The target is a bacterial RapZ C-terminal domain-containing protein.

Target sequence: MEIIKNGTGRLRVTLFSFGFKHGHPEADLVWDVRFLPNPYWVPALKEYSGLEQEVARYVLDNEAGQEFLRLVEPLVQFTLNHHHRAKREMIRLAIGCTGGRHRSVAVTEFLGRALARRDYCVEVFHRDIDKR

Starting binder sequence: MSHEEKLEIAADAFQIANQKLDEVMEEDESGELEKTPEGKALRKLKIALLEALNTKNLSALKLEKDGNTRIVEFEGKRFILKVEDGRAVVTIQQ

Co-folded model of the target and the binder:
Amino acid sequence: MEIIKNGTGRLRVTLFSFGFKHGHPEADLVWDVRFLPNPYWVPALKEYSGLEQEVARYVLDNEAGQEFLRLVEPLVQFTLNHHHRAKREMIRLAIGCTGGRHRSVAVTEFLGRALARRDYCVEVFHRDIDKR
Amino acid sequence: MSHEEKLEIAADAFQIANQKLDEVMEEDESGELEKTPEGKALRKLKIALLEALNTKNLSALKLEKDGNTRIVEFEGKRFILKVEDGRAVVTIQQ
């Protein structure tokens, strides 16, 4: 009988947003979401972040955004489930856009909510949300 | 040209415009793009393209395709959009 010495027995998932202009992150998986509409060039949205509902709707309430969310959520869950079964201890997932304040934040928040119900230890943070 | 084909051209043009503005955002940390007439025109085009795609209403746009090039007429300007060597190239003509 093999004794498992993992403290929690749960996969630790670090899910975070970043801006490519602020340096490429160290992560196991990186999704570049710059194909999504950039709110920076919309004056009413520029000063807000992807945490705001109006920004998140601008970024995601379109055909490309909805299709991406529909495809990426099950792919991420499939990937994490198999790493969990393999007894991996930690996986880092990074979502990137240019500034790291809008698009990547909105996508990261969506995925964080989608992952909250699984047998993982999920940490969500936004690396560059307060940067210019 | 069919409505669907025009939507595809608009989607391609949107991606190139969106990419170009991201490249400028990354390369122009001072924010000087917001001051140029070309930057303002391209921003307006990107917004119009997204609205047209969301509503399936292309009435404000004249769309053409020439190989890898997408051509959009909007508000009296002719935008020539393409990707070369992974970078967006946009030329604006009156």
């Amino acid at each position: 009988m093999e004794i498992i010495k993992n403290g929690t027995g749960r996969l630790r998932v670090t899910l975070f947003s970043f801006g490519f202009k602020h340096g490429h992150p160290e992560a196991d998986l990186v999704w570049d979401v710059r194909f999504l509409p950039n709110p920076y060039w919309v004056p009413a949205l520029k000063e807000y972040s992807g945490l705001e509902q109006e920004v998140a709707r601008y970024v995601l309430d379109n055909e490309a955004g909805q299709e991406f969310l529909r495809l990426v959520e099950p792919l991420v869950q499939f990937t994490l489930n198999h790493h969990h079964r393999a007894k991996r201890e930690m996986i880092r997932l990074a979502i990137g856009c240019t500034g790291g304040r809008h698009r990547s934040v909105a996508v990261t928040e969506f995925l964080g909510r989608a992952l909250a119900r699984r047998d993982y230890c999920v940490e969500v943070f936004h690396r560059d949300i307060d940067k210019r | 040209m069919s409505h669907e084909e025009k939507l595809e051209i608009a989607a391609d043009a949107f991606q190139i415009a969106n990419q170009k503005l991201d490249e400028v955002m990354e390369e122009d940390e001072s924010g000087e793009l917001e001051k140029t007439p070309e930057g303002k025109a391209l921003r307006k085009l990107k917004i119009a393209l997204l609205e047209a795609l969301n509503t399936k209403n292309l009435s404000a746009l004249k769309l053409e395709k020439d190989g890898n090039t997408r051509i959009v007429e909007f508000e009296g300007k002719r935008f020539i959009l393409k990707v070369e060597d992974g970078r967006a190239v946009v030329t604006i003509q009156q």

All structures here are models, and every statement about binding is a prediction drawn from them rather than a measurement.

The first variant combined D to A at position 22, in the binder's first helix, with K to A at position 56, in a loop. Predicted binding was greatly reduced, and the complex could not be modeled with confidence. In the starting design, D22 hydrogen-bonded to target N38 and formed a salt bridge with target R103, while K56 paired with target E63. Alanine can do neither job.

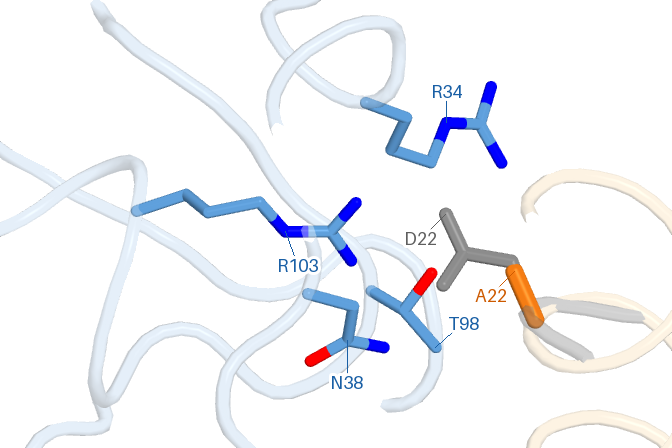
D to A at position 22, overlaid on the earlier pose near target R34, N38, T98 and R103, with the old side chain gray, the new one orange and the target blue. Throughout, dashed lines are the polar contacts of just the one model drawn; the text counts only contacts that most of the models share.

With D to Y at position 22 alone, predicted affinity fell sharply. No reliable pose emerged, but a bulky, neutral ring seems a poor stand-in for a small carboxylate facing target R103.

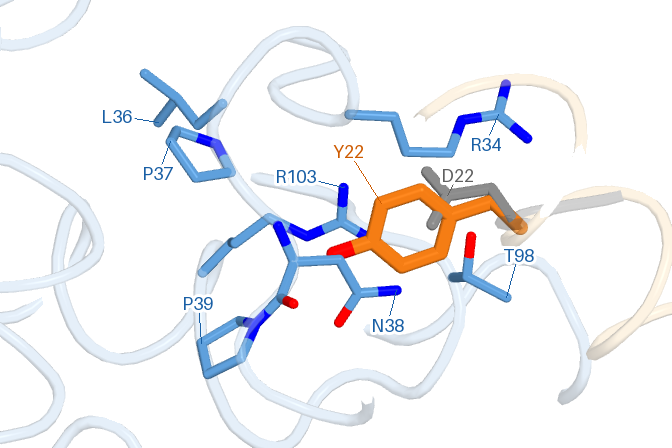
D to Y at position 22, overlaid on the earlier pose near target R34, N38 and R103.

Q to L at position 15, in the first helix, gave a better predicted binder. The glutamine had hydrogen-bonded to the backbone of target F35, and the leucine rested against that residue instead, so nonpolar contact apparently more than covered the lost bond. This variant became the template, the design on which further substitutions were made.

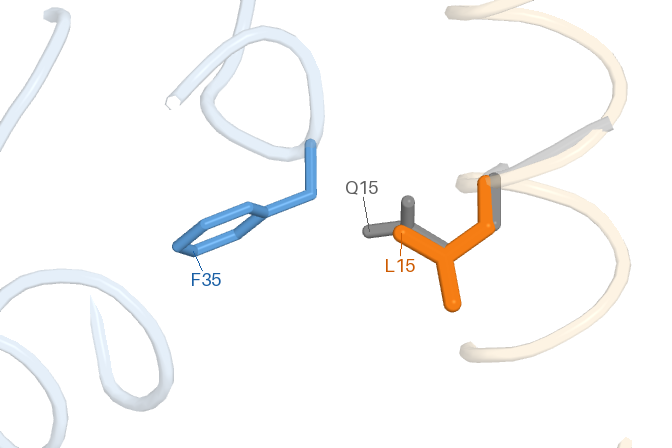
Q to L at position 15, beside target F35.

M to P at position 1 greatly reduced predicted binding. Neither residue at this terminal loop position made lasting contact with the target. The binder shifted its pose, but the contacts do not explain why.

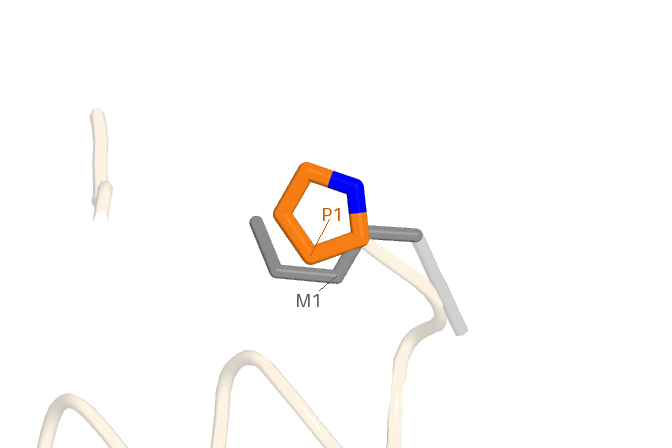
M to P at position 1, with the old binder overlaid on the new pose and no target residue nearby.

Next came L to F at position 15, D to L at position 22 and, in the second helix, L to I at position 50. The result was a much poorer predicted binder, with no dependable placement. In the template, L15 touched target F35, L50 lay against target P37 and Y58, and D22 bonded to target N38, T98 and R103. Losing the aspartate was the likeliest cause, given the earlier tyrosine result.

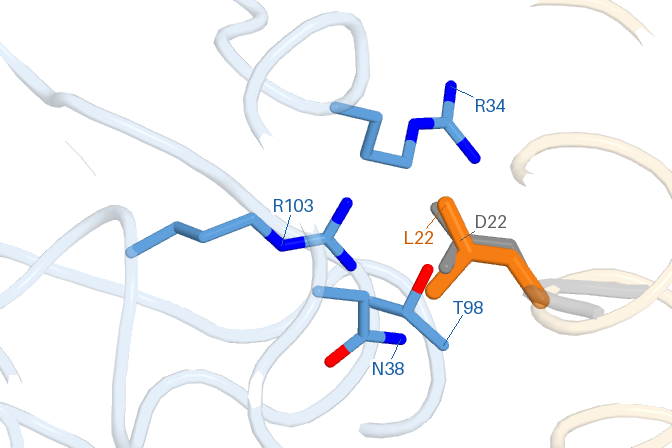
D to L at position 22, overlaid on the earlier pose near target N38, T98 and R103.

Predicted affinity decreased steeply with M to Y at position 25 (first helix), K to I at position 46 (second helix) and K to L at position 56. Y25 kept the methionine's contacts with target Y40, W41 and T98 and also reached G99. However, I46 lost the lysine's hydrogen bond to the target N38 backbone, and L56 lost the salt bridge to target E63. These polar losses may have outweighed the added packing.

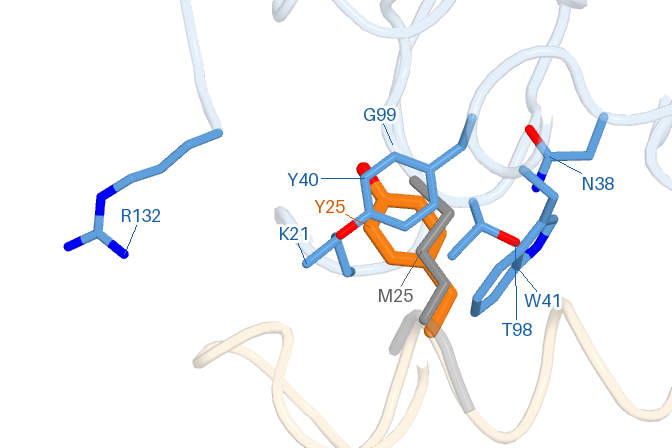
M to Y at position 25, near target Y40, W41, T98 and G99.

M to E at position 25 with K to Y at position 46 improved predicted binding. E25 retained the contacts with target Y40, W41 and T98 and added a hydrogen bond to N38. Y46 preserved the bond to the target N38 backbone and set its ring against W41. Elsewhere, binder L15 drew away from target F35, and binder N18 traded its backbone partner N38 for F35. Both new side chains combined packing with hydrogen bonding, which may explain the gain, and the pair was carried into the template.

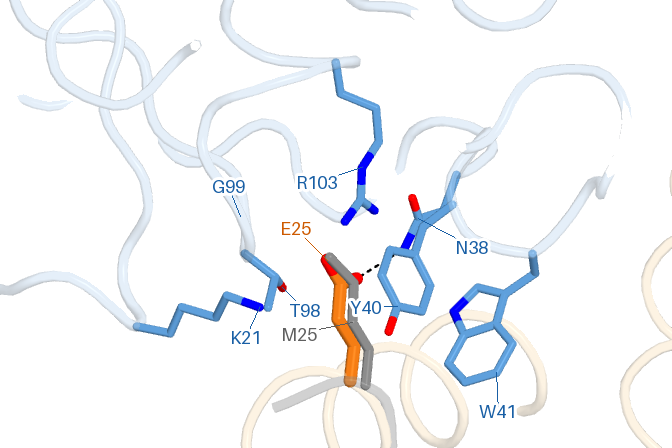
M to E at position 25, near target N38, Y40, W41 and T98.

F to L at position 14, in the first helix, and E to F at position 34, in a loop, produced a far poorer predicted binder. L14 no longer reached target P37, perhaps being too small. F34 still touched target W41 but could not keep the glutamate's salt bridge to target K46. Binder N18 also lost its bonds to the backbone of target F35 and L36.

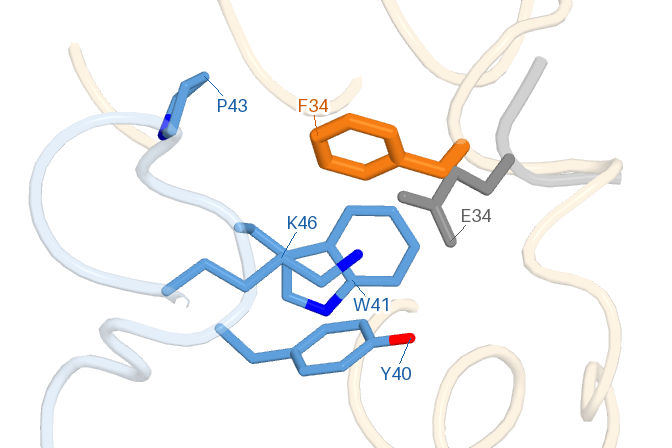
E to F at position 34, near target Y40, W41 and K46.

Predicted binding was reduced by F to Y at position 14, L to M at position 21 (first helix) and L to M at position 50. M21 reproduced the leucine's packing and backbone hydrogen bond with target W41. But Y14 only grazed target P37, and M50 kept P37 while losing Y58, suggesting a looser fit around the proline.

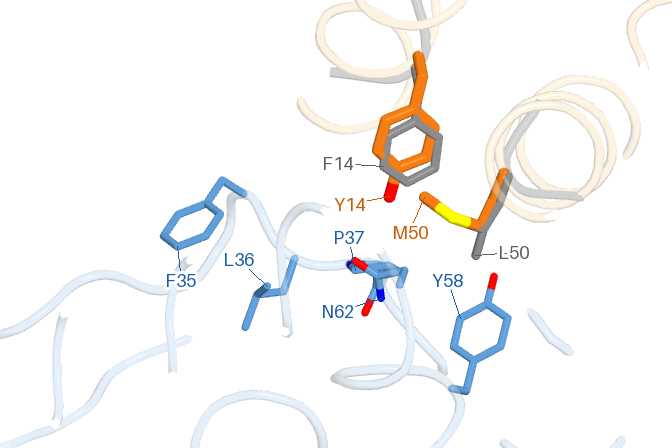
L to M at position 50 and F to Y at position 14, around target F35, P37 and Y58.

L to G at position 21 left predicted binding essentially unchanged. The backbone bond to target W41 and most of the contact with it disappeared, and binder E25 also moved off that ring. The leucine was evidently dispensable, but the template kept it.

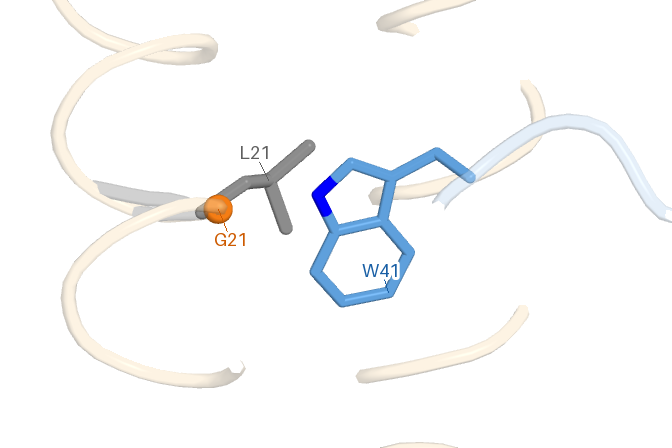
L to G at position 21, beside target W41.

L to K at position 21 and E to K at position 26, both in the first helix, caused a large decrease in predicted affinity. The lysine at 21 bonded to the target N38 backbone and lay along Y40 and W41, while binder E25 and Y46 lost contact with W41. Position 26 only brushed the target, before and after. Extra positive charge near target K21, R34 and R103 may have been unfavorable.

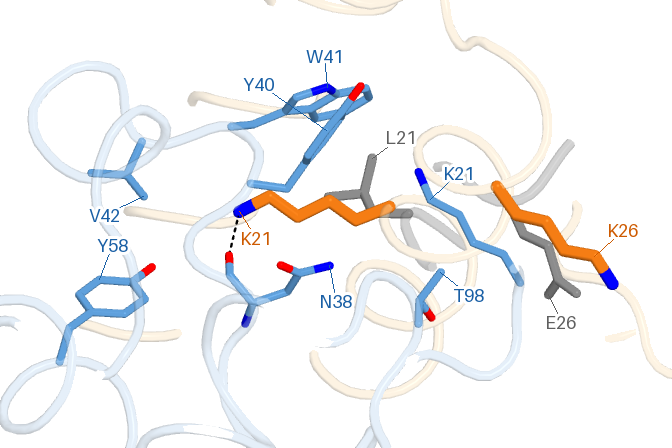
L to K at position 21 and E to K at position 26, near target K21, N38, Y40 and W41.

E to I at position 25 with L to F at position 50 made a poorer predicted binder. F50 added target N62 to the leucine's contacts with P37 and Y58. I25 still met target Y40, W41 and T98 but could not hydrogen-bond to N38, a possible cause of the decline. Binder L21 also lost its backbone bond to target W41.

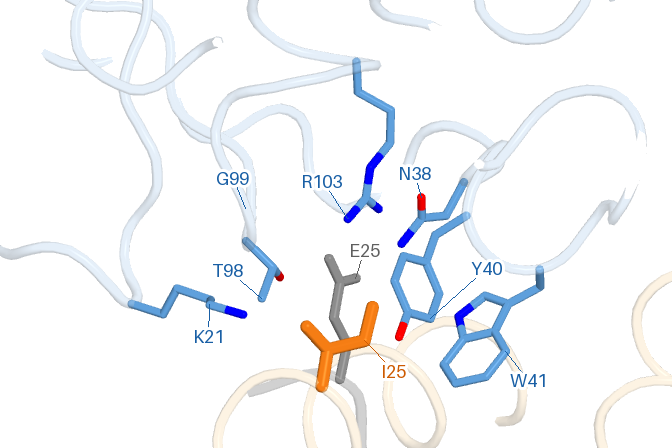
E to I at position 25, near target N38, Y40, W41 and T98.

Predicted affinity stayed about level with E to K at position 29. This loop position had no persistent target contact with either charge, which probably explains the indifference. The template retained E29.

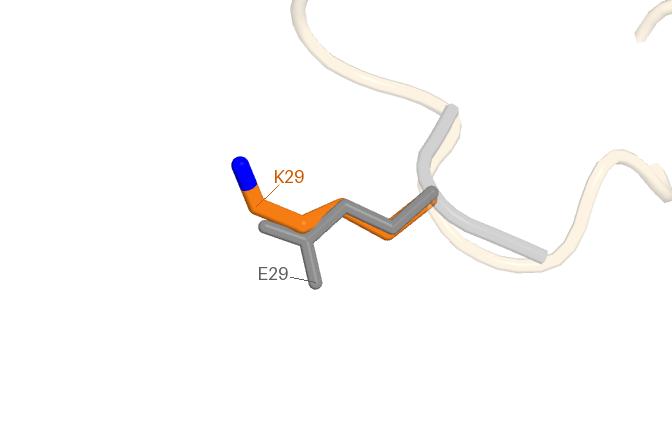
E to K at position 29, with no target residue nearby.

E to W at position 34 with L to F at position 50 reduced predicted binding. F50 again reached target N62. W34 stayed against target W41, but the salt bridge to target K46 was gone and binder Y46 lost its W41 contact. Larger rings did not appear to make up for those losses.

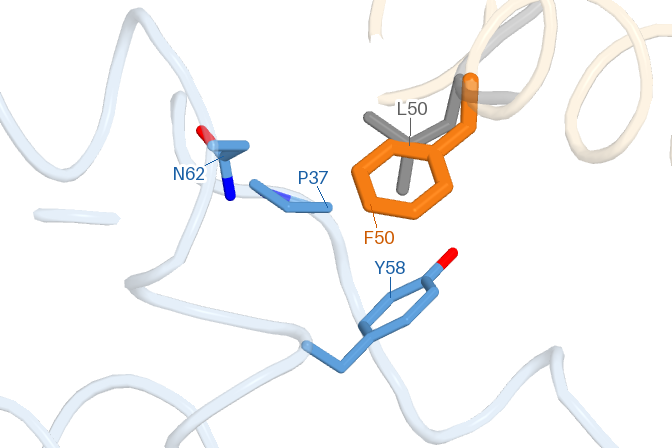
L to F at position 50, near target P37, Y58 and N62.

Predicted affinity decreased with E to L at position 34 and I to V at position 47, in the second helix. V47 lost the isoleucine's faint contact with target W41. L34 touched W41 but, like the aromatic replacements, gave up the pairing with target K46. That recurring loss suggests the charge mattered, although position 34 was never changed alone.

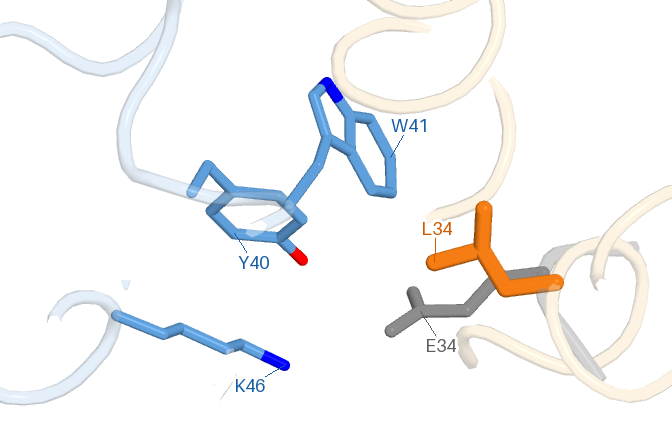
E to L at position 34, near target Y40, W41 and K46.

E to L at position 25 and K to E at position 56 yielded a much poorer predicted binder. L25 kept target Y40 and W41 but lost T98 and the N38 hydrogen bond. K56 had been only marginally in touch with target E63, and E56 made no contact, possibly because like charges repel. The salt bridge from binder E34 to target K46 also broke.

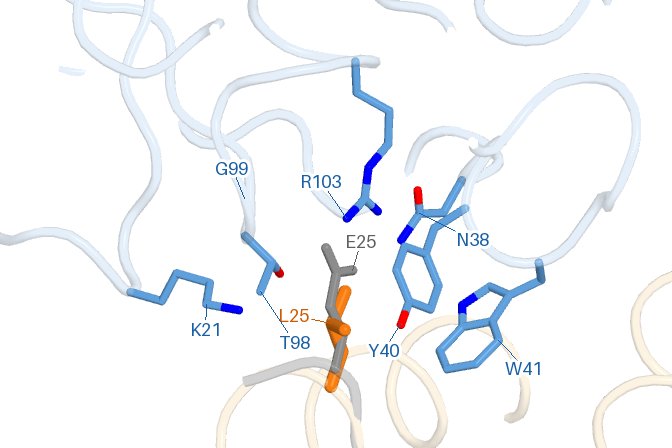
E to L at position 25, near target N38, Y40, W41 and T98.

Predicted binding was severely reduced by D to H at position 22 with K to R at position 56, and the model found no trustworthy arrangement. Arginine preserved the charge near target E63, whereas histidine removed the carboxylate serving target N38, T98 and R103. Position 22 was again the likelier cause.

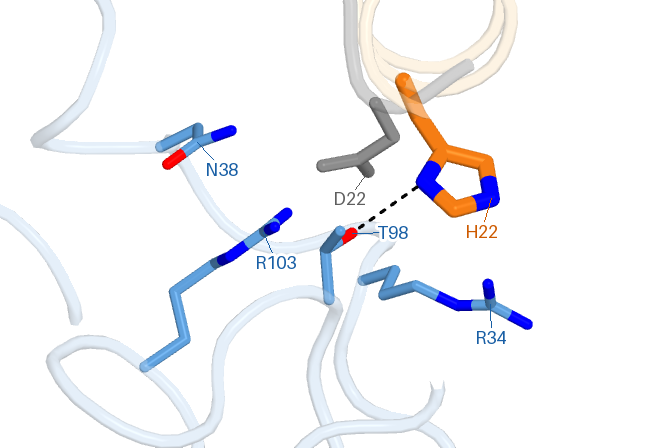
D to H at position 22, overlaid on the earlier pose near target N38, T98 and R103.

E to D at position 26 made no appreciable difference to predicted binding. The shorter acid still skimmed target K21 and T98, though no longer R34, and binder E25 gained a backbone bond to target K21 while leaving W41. This peripheral position seemed to accept either acid, and E26 stayed.

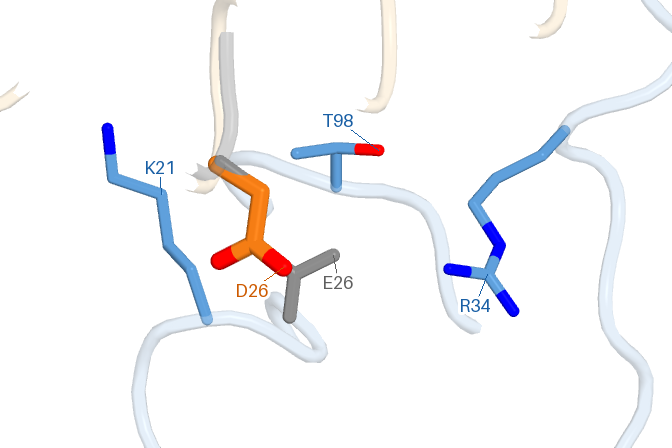
E to D at position 26, near target K21, R34 and T98.

With L to Q at position 15, G to V at position 39 (second helix) and N to D at position 57 (a loop), predicted affinity increased. L15 had by then been only grazing target F35, and Q15 restored the hydrogen bond to its backbone. V39 met target W41, which the glycine had not, although binder E25 lost that contact. Position 57 stayed clear of the target. The new bond and packing are both plausible contributors, and all three substitutions were kept.

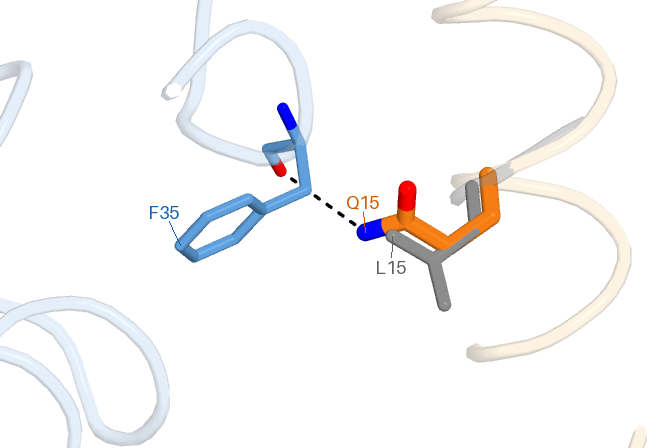
L to Q at position 15, beside target F35.

That variant was the best overall and a far better predicted binder than the start, differing from it by E25, V39, Y46 and D57.

Final binder sequence: MSHEEKLEIAADAFQIANQKLDEVEEEDESGELEKTPEVKALRKLYIALLEALNTKDLSALKLEKDGNTRIVEFEGKRFILKVEDGRAVVTIQQ

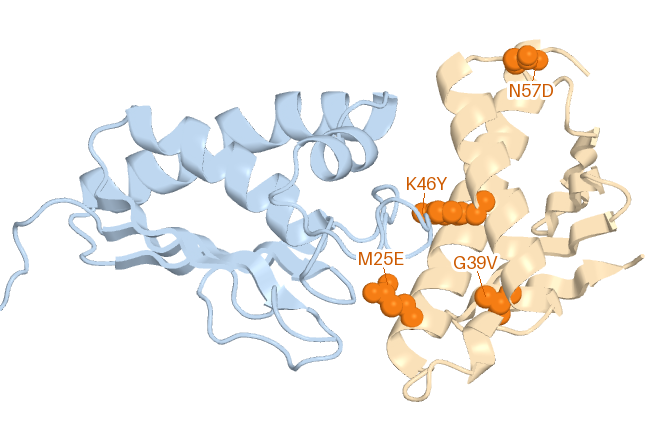
The final complex, with the target pale blue, the binder pale orange and the side chains that differ from the start as orange spheres.

For this target, the predictions favor a binder that combines polar contacts with packing along the loop from target R34 to W41. The clearest preference is for aspartate at binder position 22, facing target N38, T98 and R103, since every variant that replaced it lost a credible pose. Binder N18 and Q15 supply amides that bond to the loop's backbone, though leucine at 15 was favored in the starting context.

Evidence from combined substitutions points to glutamate at binder position 25 for target N38, glutamate at 34 for target K46, and a side chain at 46, such as tyrosine, that can bond to the N38 backbone while touching W41. It also supports F14 and L50 around target P37 and a lysine at 56 near target E63. Binder V24, V39 and R43 add packing around target W41, where L21 could be spared.

The predictions argue against trading these interface acids for hydrophobic residues, placing lysines at 21 and 26 together, or putting proline at position 1.